Interviewer: The target is a bacterial protein containing a 4Fe-4S ferredoxin-type domain. The site is a stretch of its beta strands, with the neighboring loops and a helix near the end of the chain.

The target sequence is: MSKNGILIDYQYCTGCRSCEVACRNEKKIPKDKWGIKMTEVGPFNVEGDKWEWNFVPVPTQLCDLCEDRLAKGEKAACALHCLGQCMEIGPIEELAKKAAEKGTRVAVFLP

The starting minibinder, 83 residues long, is: GNEKVIRRHLEEFVNFLKDNELKIIIMNMEGMSSDRTLSILKELIKKILPDTYVIFLQDLKDDPESEEKVVEMVKKMDEEFNQ

Co-folded model of the target and the binder:
């Protein structure tokens, strides 16, 4: 039986940080900590006029994959409030398959 | 190039992954990261996250069995975690 993970389709992440706030409110996480943190990788110049800049939400040690909400048939707090609709929780093997099909700028984490 | 700057950003990202003790990381960065960026990222992950199971899906591109290989690797990692 596989464990759950979280898929972050960060090609659609706007960097709005709604996931951070939603998770903090849902799990009553202190203001100086995160259940999920929107990390920023870049901006940096790679070559000539080519730049890389990615917003990547990453679950922390405090993330429990919203197991209580999922048990009630509800979406994870971070997924529900994500403006880019870029988050999905499920069996990690199924998420890995989805990540391969998406083809770009996606991550799957097991916290 | 700006290798120092690239490395600084990537180190910050990888250190954050380390600090949160993620068990499995699966990434697909095809088409969105330069070969230089990916090379530096892989170096940092090997150095900073030696105990984390990290899969780069772009290394499995065009393999007709890639989906099965990913699923098998995840199952193996999960079994090792539960021992």

How do they fit together?

Designer: The binder's first helix lies across the target's strands, its first strand pairs with the target's last, and its third helix rests against the target's helix. The structures are all modeled, so every effect on binding is a prediction rather than a measurement.

Interviewer: What happens with Phe13Arg, Ile24Phe and Lys75Met in the binder?

Designer: Phe13, in the first helix, touches target Val41 and Val56. Ile24, in the strand, meets target Ile92 and Leu110, and Lys75, in the third helix, meets target Glu93. The variant scores far below the start. Arg13 hydrogen-bonds to the target's Glu40 backbone but leaves Val56, Phe24 loses Ile92, and Met75 stays on Glu93. A charge on a nonpolar patch may be costly, though the effects cannot be separated.

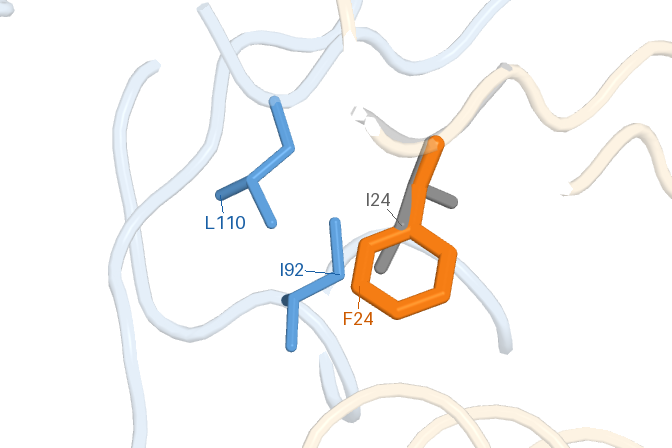
Ile24Phe beside target Ile92 and Leu110, with the old side chain gray, the new one orange and target residues blue. The close-ups each come from a single predicted structure, whose polar contacts are dashed; the discussion ignores those that don't recur across predictions.

Interviewer: And Leu22Tyr, in the loop before the strand?

Designer: Leu22 rests on target Pro59, Phe109 and Pro111. Predicted binding hardly changes, so the start remains the running best. Tyrosine gains a hydrogen bond to the Pro59 backbone and gives up Pro111, plausibly an even trade.

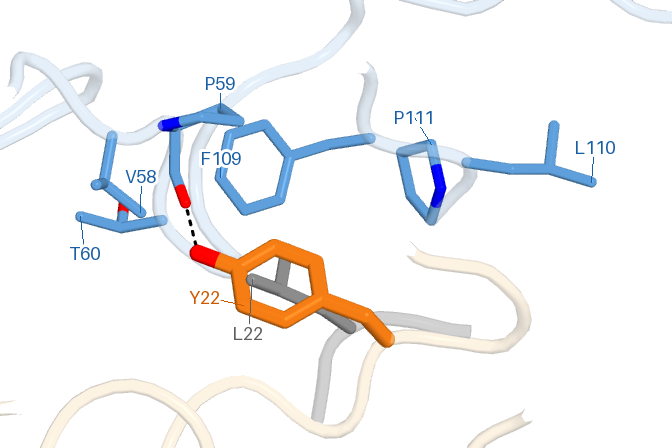
Leu22Tyr among target Pro59, Phe109 and Pro111.

Interviewer: What about His9Ile, in the first helix?

Designer: His9 lies against target Gly42 and Phe44, hydrogen-bonding to the glycine's backbone. This variant scores about level with the start and is not kept. Isoleucine adds target Val41, and that nonpolar contact may offset the lost bond.

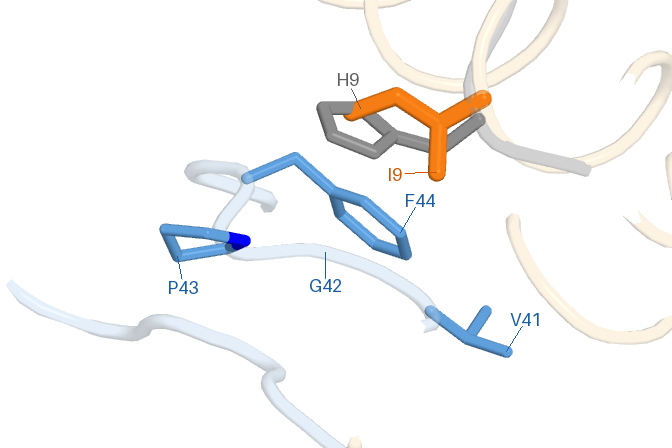
His9Ile near target Val41, Gly42 and Phe44.

Interviewer: How does Ser33Phe fare?

Designer: Ser33, in the loop after the strand, only grazes target Glu52. The variant is a better predicted binder and becomes the running best. Phenylalanine settles against target Val41, Glu52 and Asn54, so its ring probably covers surface that serine is too small to reach.

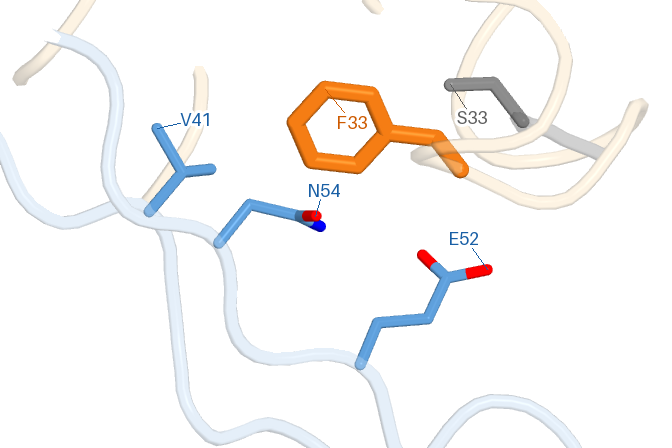
Ser33Phe with target Val41, Glu52 and Asn54.

Interviewer: With Phe33 in place, what does Leu22Ile do?

Designer: Leu22 now touches target Phe109 and Pro111. The prediction is about the same, and leucine stays. Isoleucine retains only Pro111, which suggests that reaching Phe109 from here matters little.

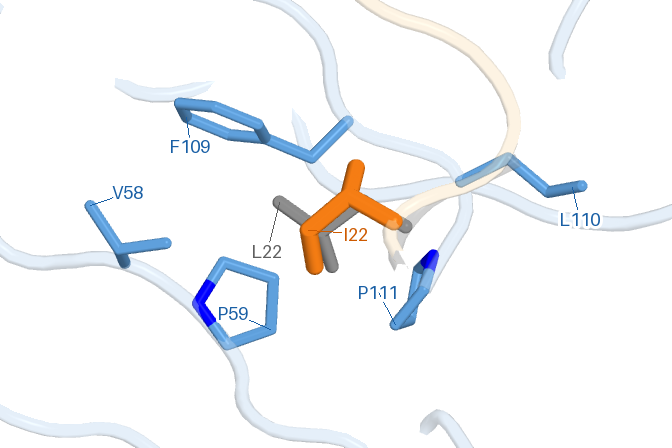
Leu22Ile beside target Phe109 and Pro111.

Interviewer: And Leu57Asp?

Designer: Leu57 sits in a loop against Ala99 and Ala100 of the target's helix. The variant is predicted to bind more weakly than the running best. Aspartate finds no lasting contact, probably because alanine methyl groups offer a carboxylate nothing to replace the water around it.

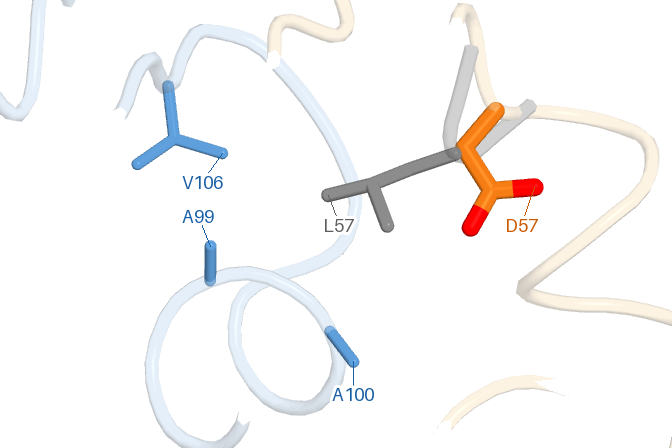
Leu57Asp near target Ala99, Ala100 and Val106.

Interviewer: What comes of combining Ile25Tyr, Glu30Arg and Ser34Met?

Designer: Ile25, in the strand, touches target Phe109. In the following loop, Glu30 meets target Thr104, and Ser34 hydrogen-bonds to target Glu52 through both backbone and side chain. This is a far poorer predicted binder. Tyr25 keeps Phe109, Arg30 pairs with the target's Arg105 backbone, and Met34 touches target Val46, Lys50 and Glu52 without the side-chain bond. Losing serine's hydroxyl may hurt, but no single mutation can be blamed.

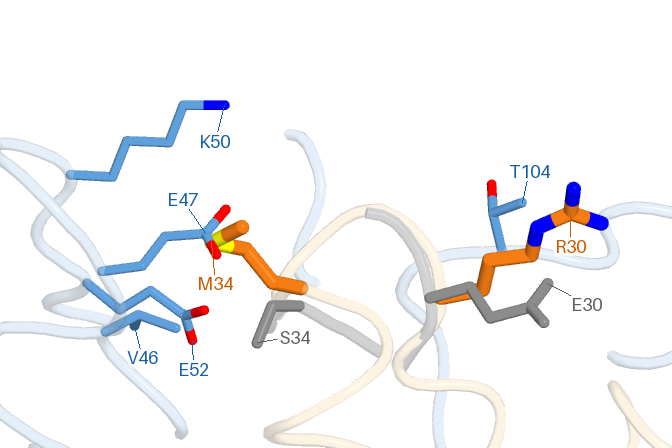
Ser34Met and Glu30Arg with target Val46, Lys50, Glu52 and Thr104.

Interviewer: And Ile6Tyr, Phe33Lys and Val71Phe together?

Designer: Ile6, in the first helix, touches target Phe44. Phe33 covers target Val41, Glu52 and Asn54, while Val71, in the third helix, meets target Lys97. The variant scores far below the running best. Tyr6 adds target Val46, Lys33 keeps Glu52 but trades Val41 and Asn54 for target Trp51, and Phe71 only brushes target Glu93. Removing the Phe33 ring is a plausible cause, though the other mutations may contribute.

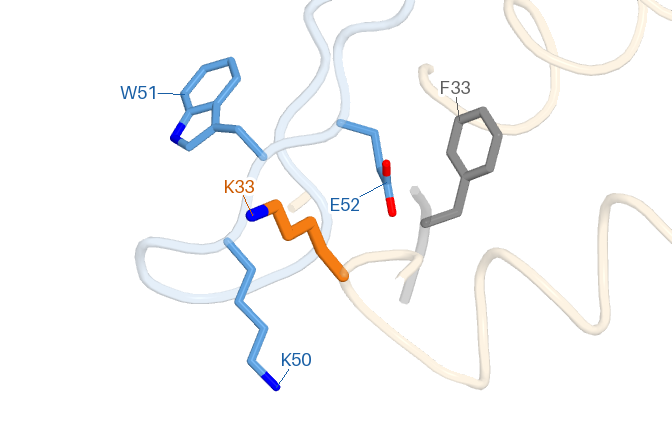
Phe33Lys near target Lys50, Trp51 and Glu52, with the old binder laid onto the new pose.

Interviewer: What does Asp78His do in the third helix?

Designer: Asp78 sits near target Glu93, which is also negative. Predicted binding is essentially unchanged, and the mutation is left out. Histidine touches target Ser2 and Lys3 and hydrogen-bonds to the Lys3 backbone. The contacts do not explain why that brings no gain.

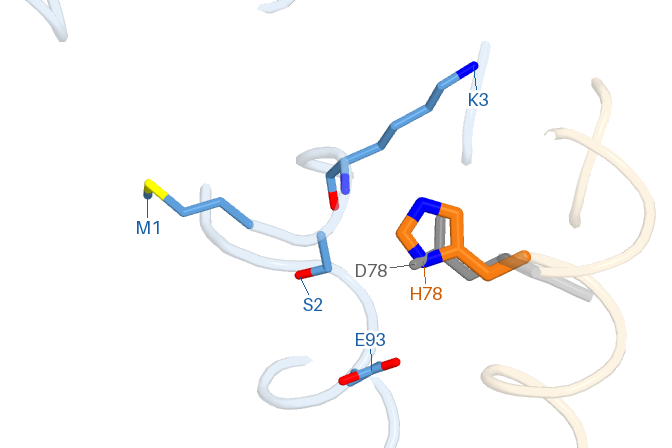
Asp78His with target Ser2, Lys3 and Glu93.

Interviewer: How about Asn28Lys, in the strand?

Designer: Asn28 nestles against target Gly103 and Thr104 and hydrogen-bonds to the glycine's backbone, while its own backbone pairs with target Arg105 and Val106. The variant is a poorer predicted binder. Lysine keeps the pairing and bonds to the backbones of target Ala99, Ala100, Lys102 and Gly103. Confining a long, charged side chain may cost more than those bonds return.

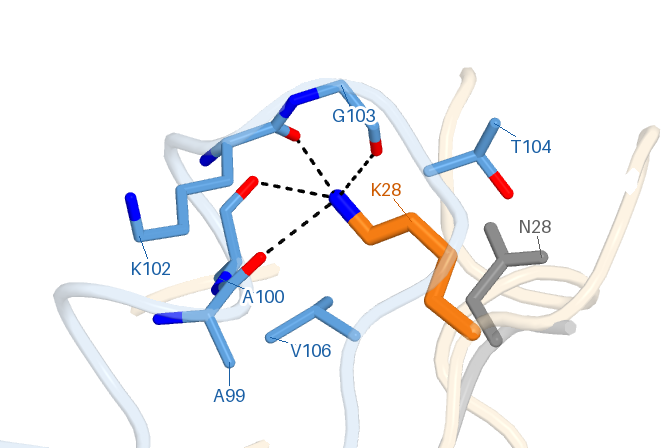
Asn28Lys among target Ala99, Ala100, Lys102, Gly103 and Thr104.

Interviewer: And Met32Gln?

Designer: This loop methionine lies against target Tyr10, Asn54 and Arg105. The variant scores alongside the running best, which stands. Glutamine exchanges that packing for a hydrogen bond to Arg105, perhaps of similar worth.

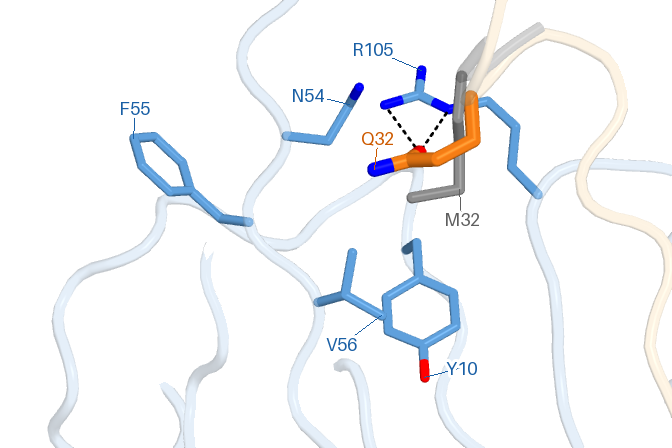
Met32Gln near target Tyr10, Asn54 and Arg105.

Interviewer: What about Asn2Leu, at the start of the first helix?

Designer: Asn2 hydrogen-bonds to the backbone and side chain of target Asn45. The variant is predicted to bind about as tightly and is set aside. Leucine still touches Asn45 without those bonds, so they seem to add little.

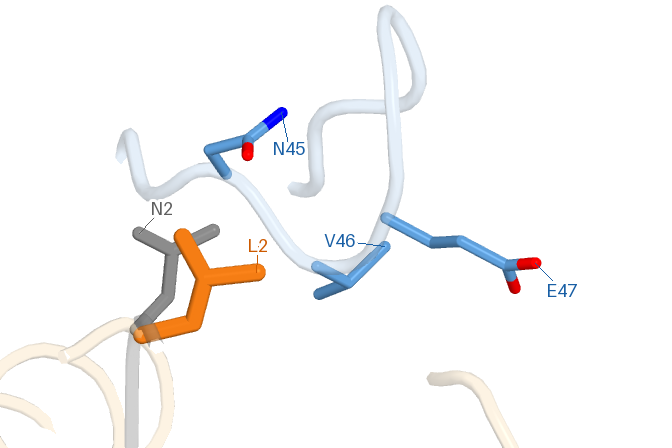
Asn2Leu beside target Asn45, Val46 and Glu47.

Interviewer: What happens with Ile26Met, Asn28Leu and Lys75Asn?

Designer: Ile26, in the strand, touches target Ala96 and Val108, Asn28 bonds to target Gly103, and Lys75 leans on target Glu93. The combination is predicted to bind far more weakly. Met26 adds target Ile92, Leu28 stays against the target's loop without the Gly103 bond, and Asn75 has no steady partner. Strand pairing survives, so side-chain fit is the likely problem, though where is unresolved.

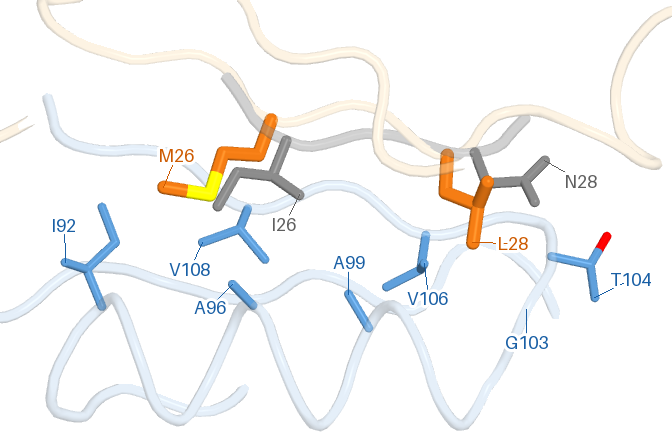
Asn28Leu and Ile26Met with target Ile92, Ala96, Gly103 and Val108.

Interviewer: And Ser66Lys, in the third helix?

Designer: Ser66 makes no lasting contact with the target. This variant scores above the running best and replaces it, carrying Phe33 along. Lysine hydrogen-bonds to the backbone of target Ala100, its length probably bridging a gap that serine cannot.

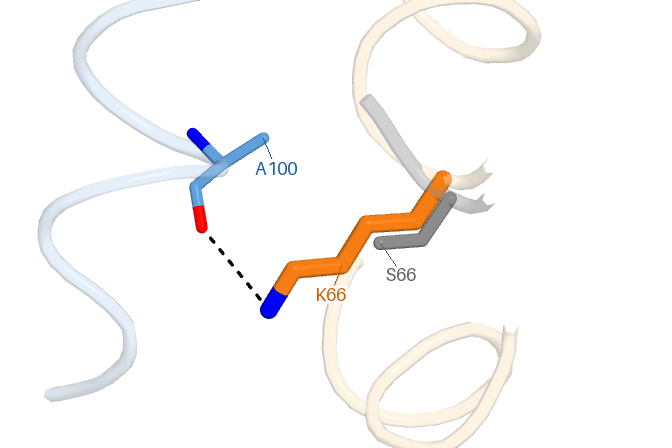
Ser66Lys beside target Ala100.

Interviewer: How does Asn20Gln compare?

Designer: Asn20 ends the first helix, touching target Thr60 and bonding to the target's Gln61 backbone. The prediction barely moves, so asparagine stays. Glutamine makes the same contacts, suggesting there is room for a longer amide.

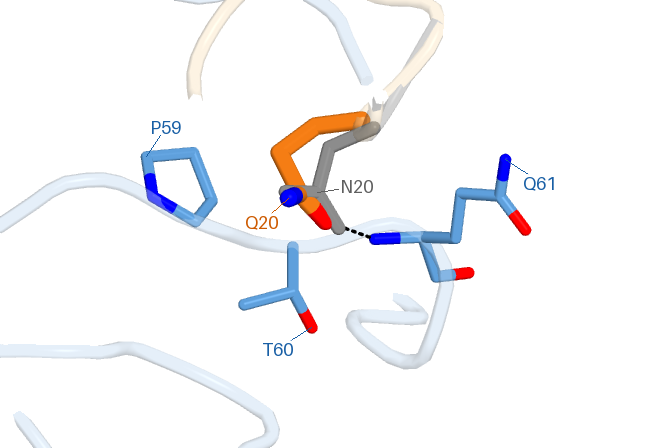
Asn20Gln near target Thr60 and Gln61.

Interviewer: What about Phe13Ser, Ile26Tyr and Asn28Asp?

Designer: Phe13 now covers target Val41, Val56 and Val58. Ile26 sits on target Ala96 and Val108, and Asn28 bonds to target Gly103. The result is a far poorer predicted binder. Ser13 hardly reaches the target, Tyr26 moves from Ala96 to target Ala99, and Asp28 bonds to target Thr104 instead. Binder Ile24 also loses its pairing with target Leu110. Uncovered valines and a disturbed strand could both contribute.

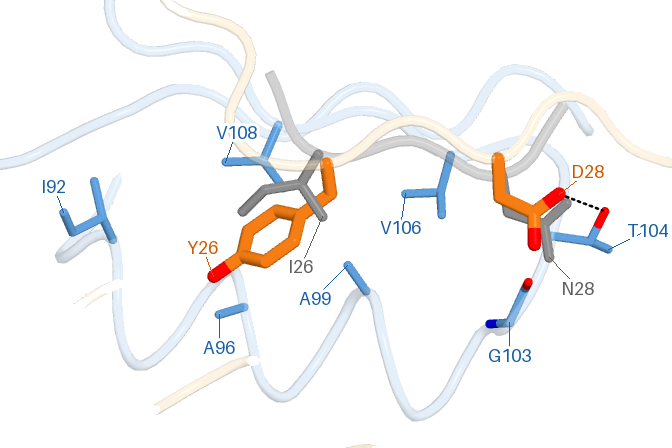
Ile26Tyr and Asn28Asp among target Ala96, Ala99, Thr104 and Val108.

Interviewer: And Lys23Thr, Asp78Met and Asn82Ile?

Designer: Lys23, in the strand, pairs with target Leu110. In the third helix, Asp78 lies near target Glu93 and Asn82 hydrogen-bonds to target Lys3. The variant scores about the same and is not carried forward. Thr23 preserves the pairing, Met78 reaches target Lys3, Ile92 and Leu110, and Ile82 has no steady contact. Gains and losses may cancel.

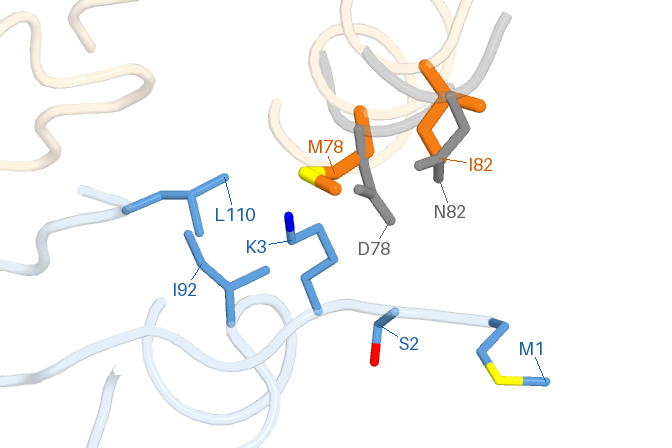
Asp78Met and Asn82Ile with target Lys3, Ile92 and Leu110.

Interviewer: What do Asn2Pro, His9Thr and Asp78Val do together?

Designer: Asn2 hydrogen-bonds to target Asn45 and Val46, His9 touches target Gly42 and Phe44, and Asp78 is still near target Glu93. The variant is predicted to bind more tightly and becomes the running best. Pro2 only skims Asn45, Thr9 meets target Val41 and Phe44, and Val78 touches target Lys3. Proline may suit the start of a helix, and valine removes a like-charge pairing. Other substitutions at these positions are neutral, however, so the credit belongs to the set.

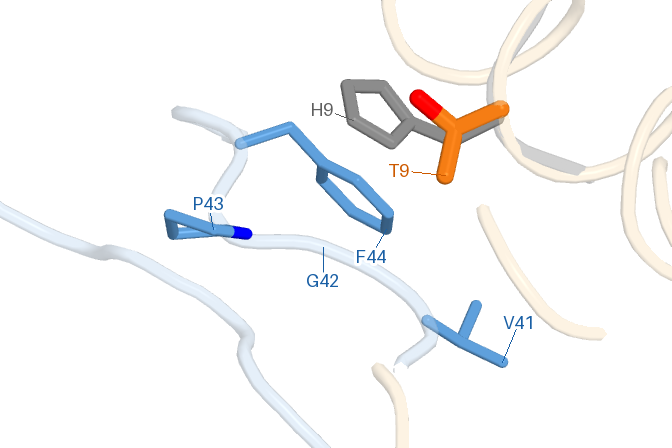
His9Thr beside target Val41, Gly42 and Phe44.

Interviewer: And Asn20Thr?

Designer: Asn20 still touches target Thr60 and bonds to target Gln61. Predicted binding is much the same, and the running best stands. Threonine keeps Thr60 and bonds to Gln61 backbone to backbone, so the side-chain amide appears dispensable.

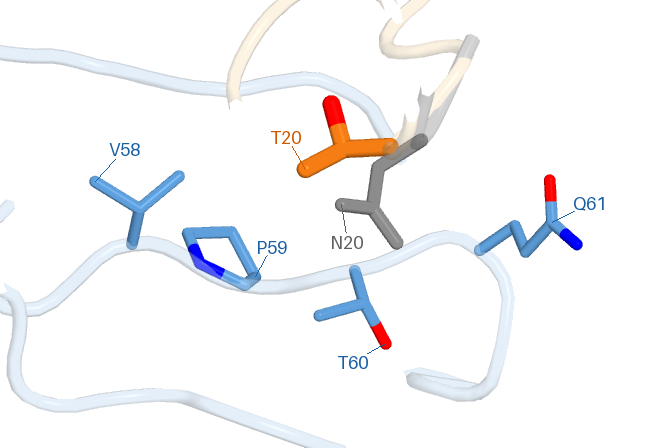
Asn20Thr near target Pro59, Thr60 and Gln61.

Interviewer: Which design is best overall?

Designer: The one carrying Asn2Pro, His9Thr, Ser33Phe, Ser66Lys and Asp78Val. It scores far above the start, and its interface is predicted with confidence.

Its sequence is: GPEKVIRRTLEEFVNFLKDNELKIIIMNMEGMFSDRTLSILKELIKKILPDTYVIFLQDLKDDPEKEEKVVEMVKKMVEEFNQ

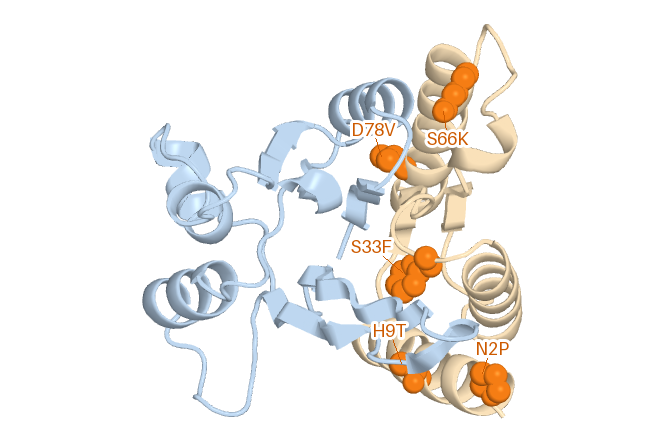
The whole final complex, with the target pale blue, the binder pale orange and side chains that differ from the start as orange spheres.

Interviewer: So what does this target want from a binder?

Designer: The predictions favor a binder strand, residues 23 to 28, paired with the target's last strand and flanked by nonpolar packing. Single mutations give the clearest preferences: a ring at binder position 33 over target Val41, Glu52 and Asn54, leucine at 57 against target Ala99 and Ala100, a compact asparagine at 28 beside target Gly103, and a long lysine at 66 reaching the Ala100 backbone.

Combined mutations suggest, less firmly, keeping binder Phe13 on the target's valines, Ile24, Ile25 and Ile26 along the strand, and Ser34 bonded to target Glu52. Binder Pro2, Thr9 and Val78 are favored as a group, while positions 20, 22 and 32 tolerate the replacements tried.

The predictions argue against putting a charge at binder position 57 or 28, and probably at 13 or 33. They also give no automatic reward for extra hydrogen bonds, which seem to help only when the side chain suits its surroundings.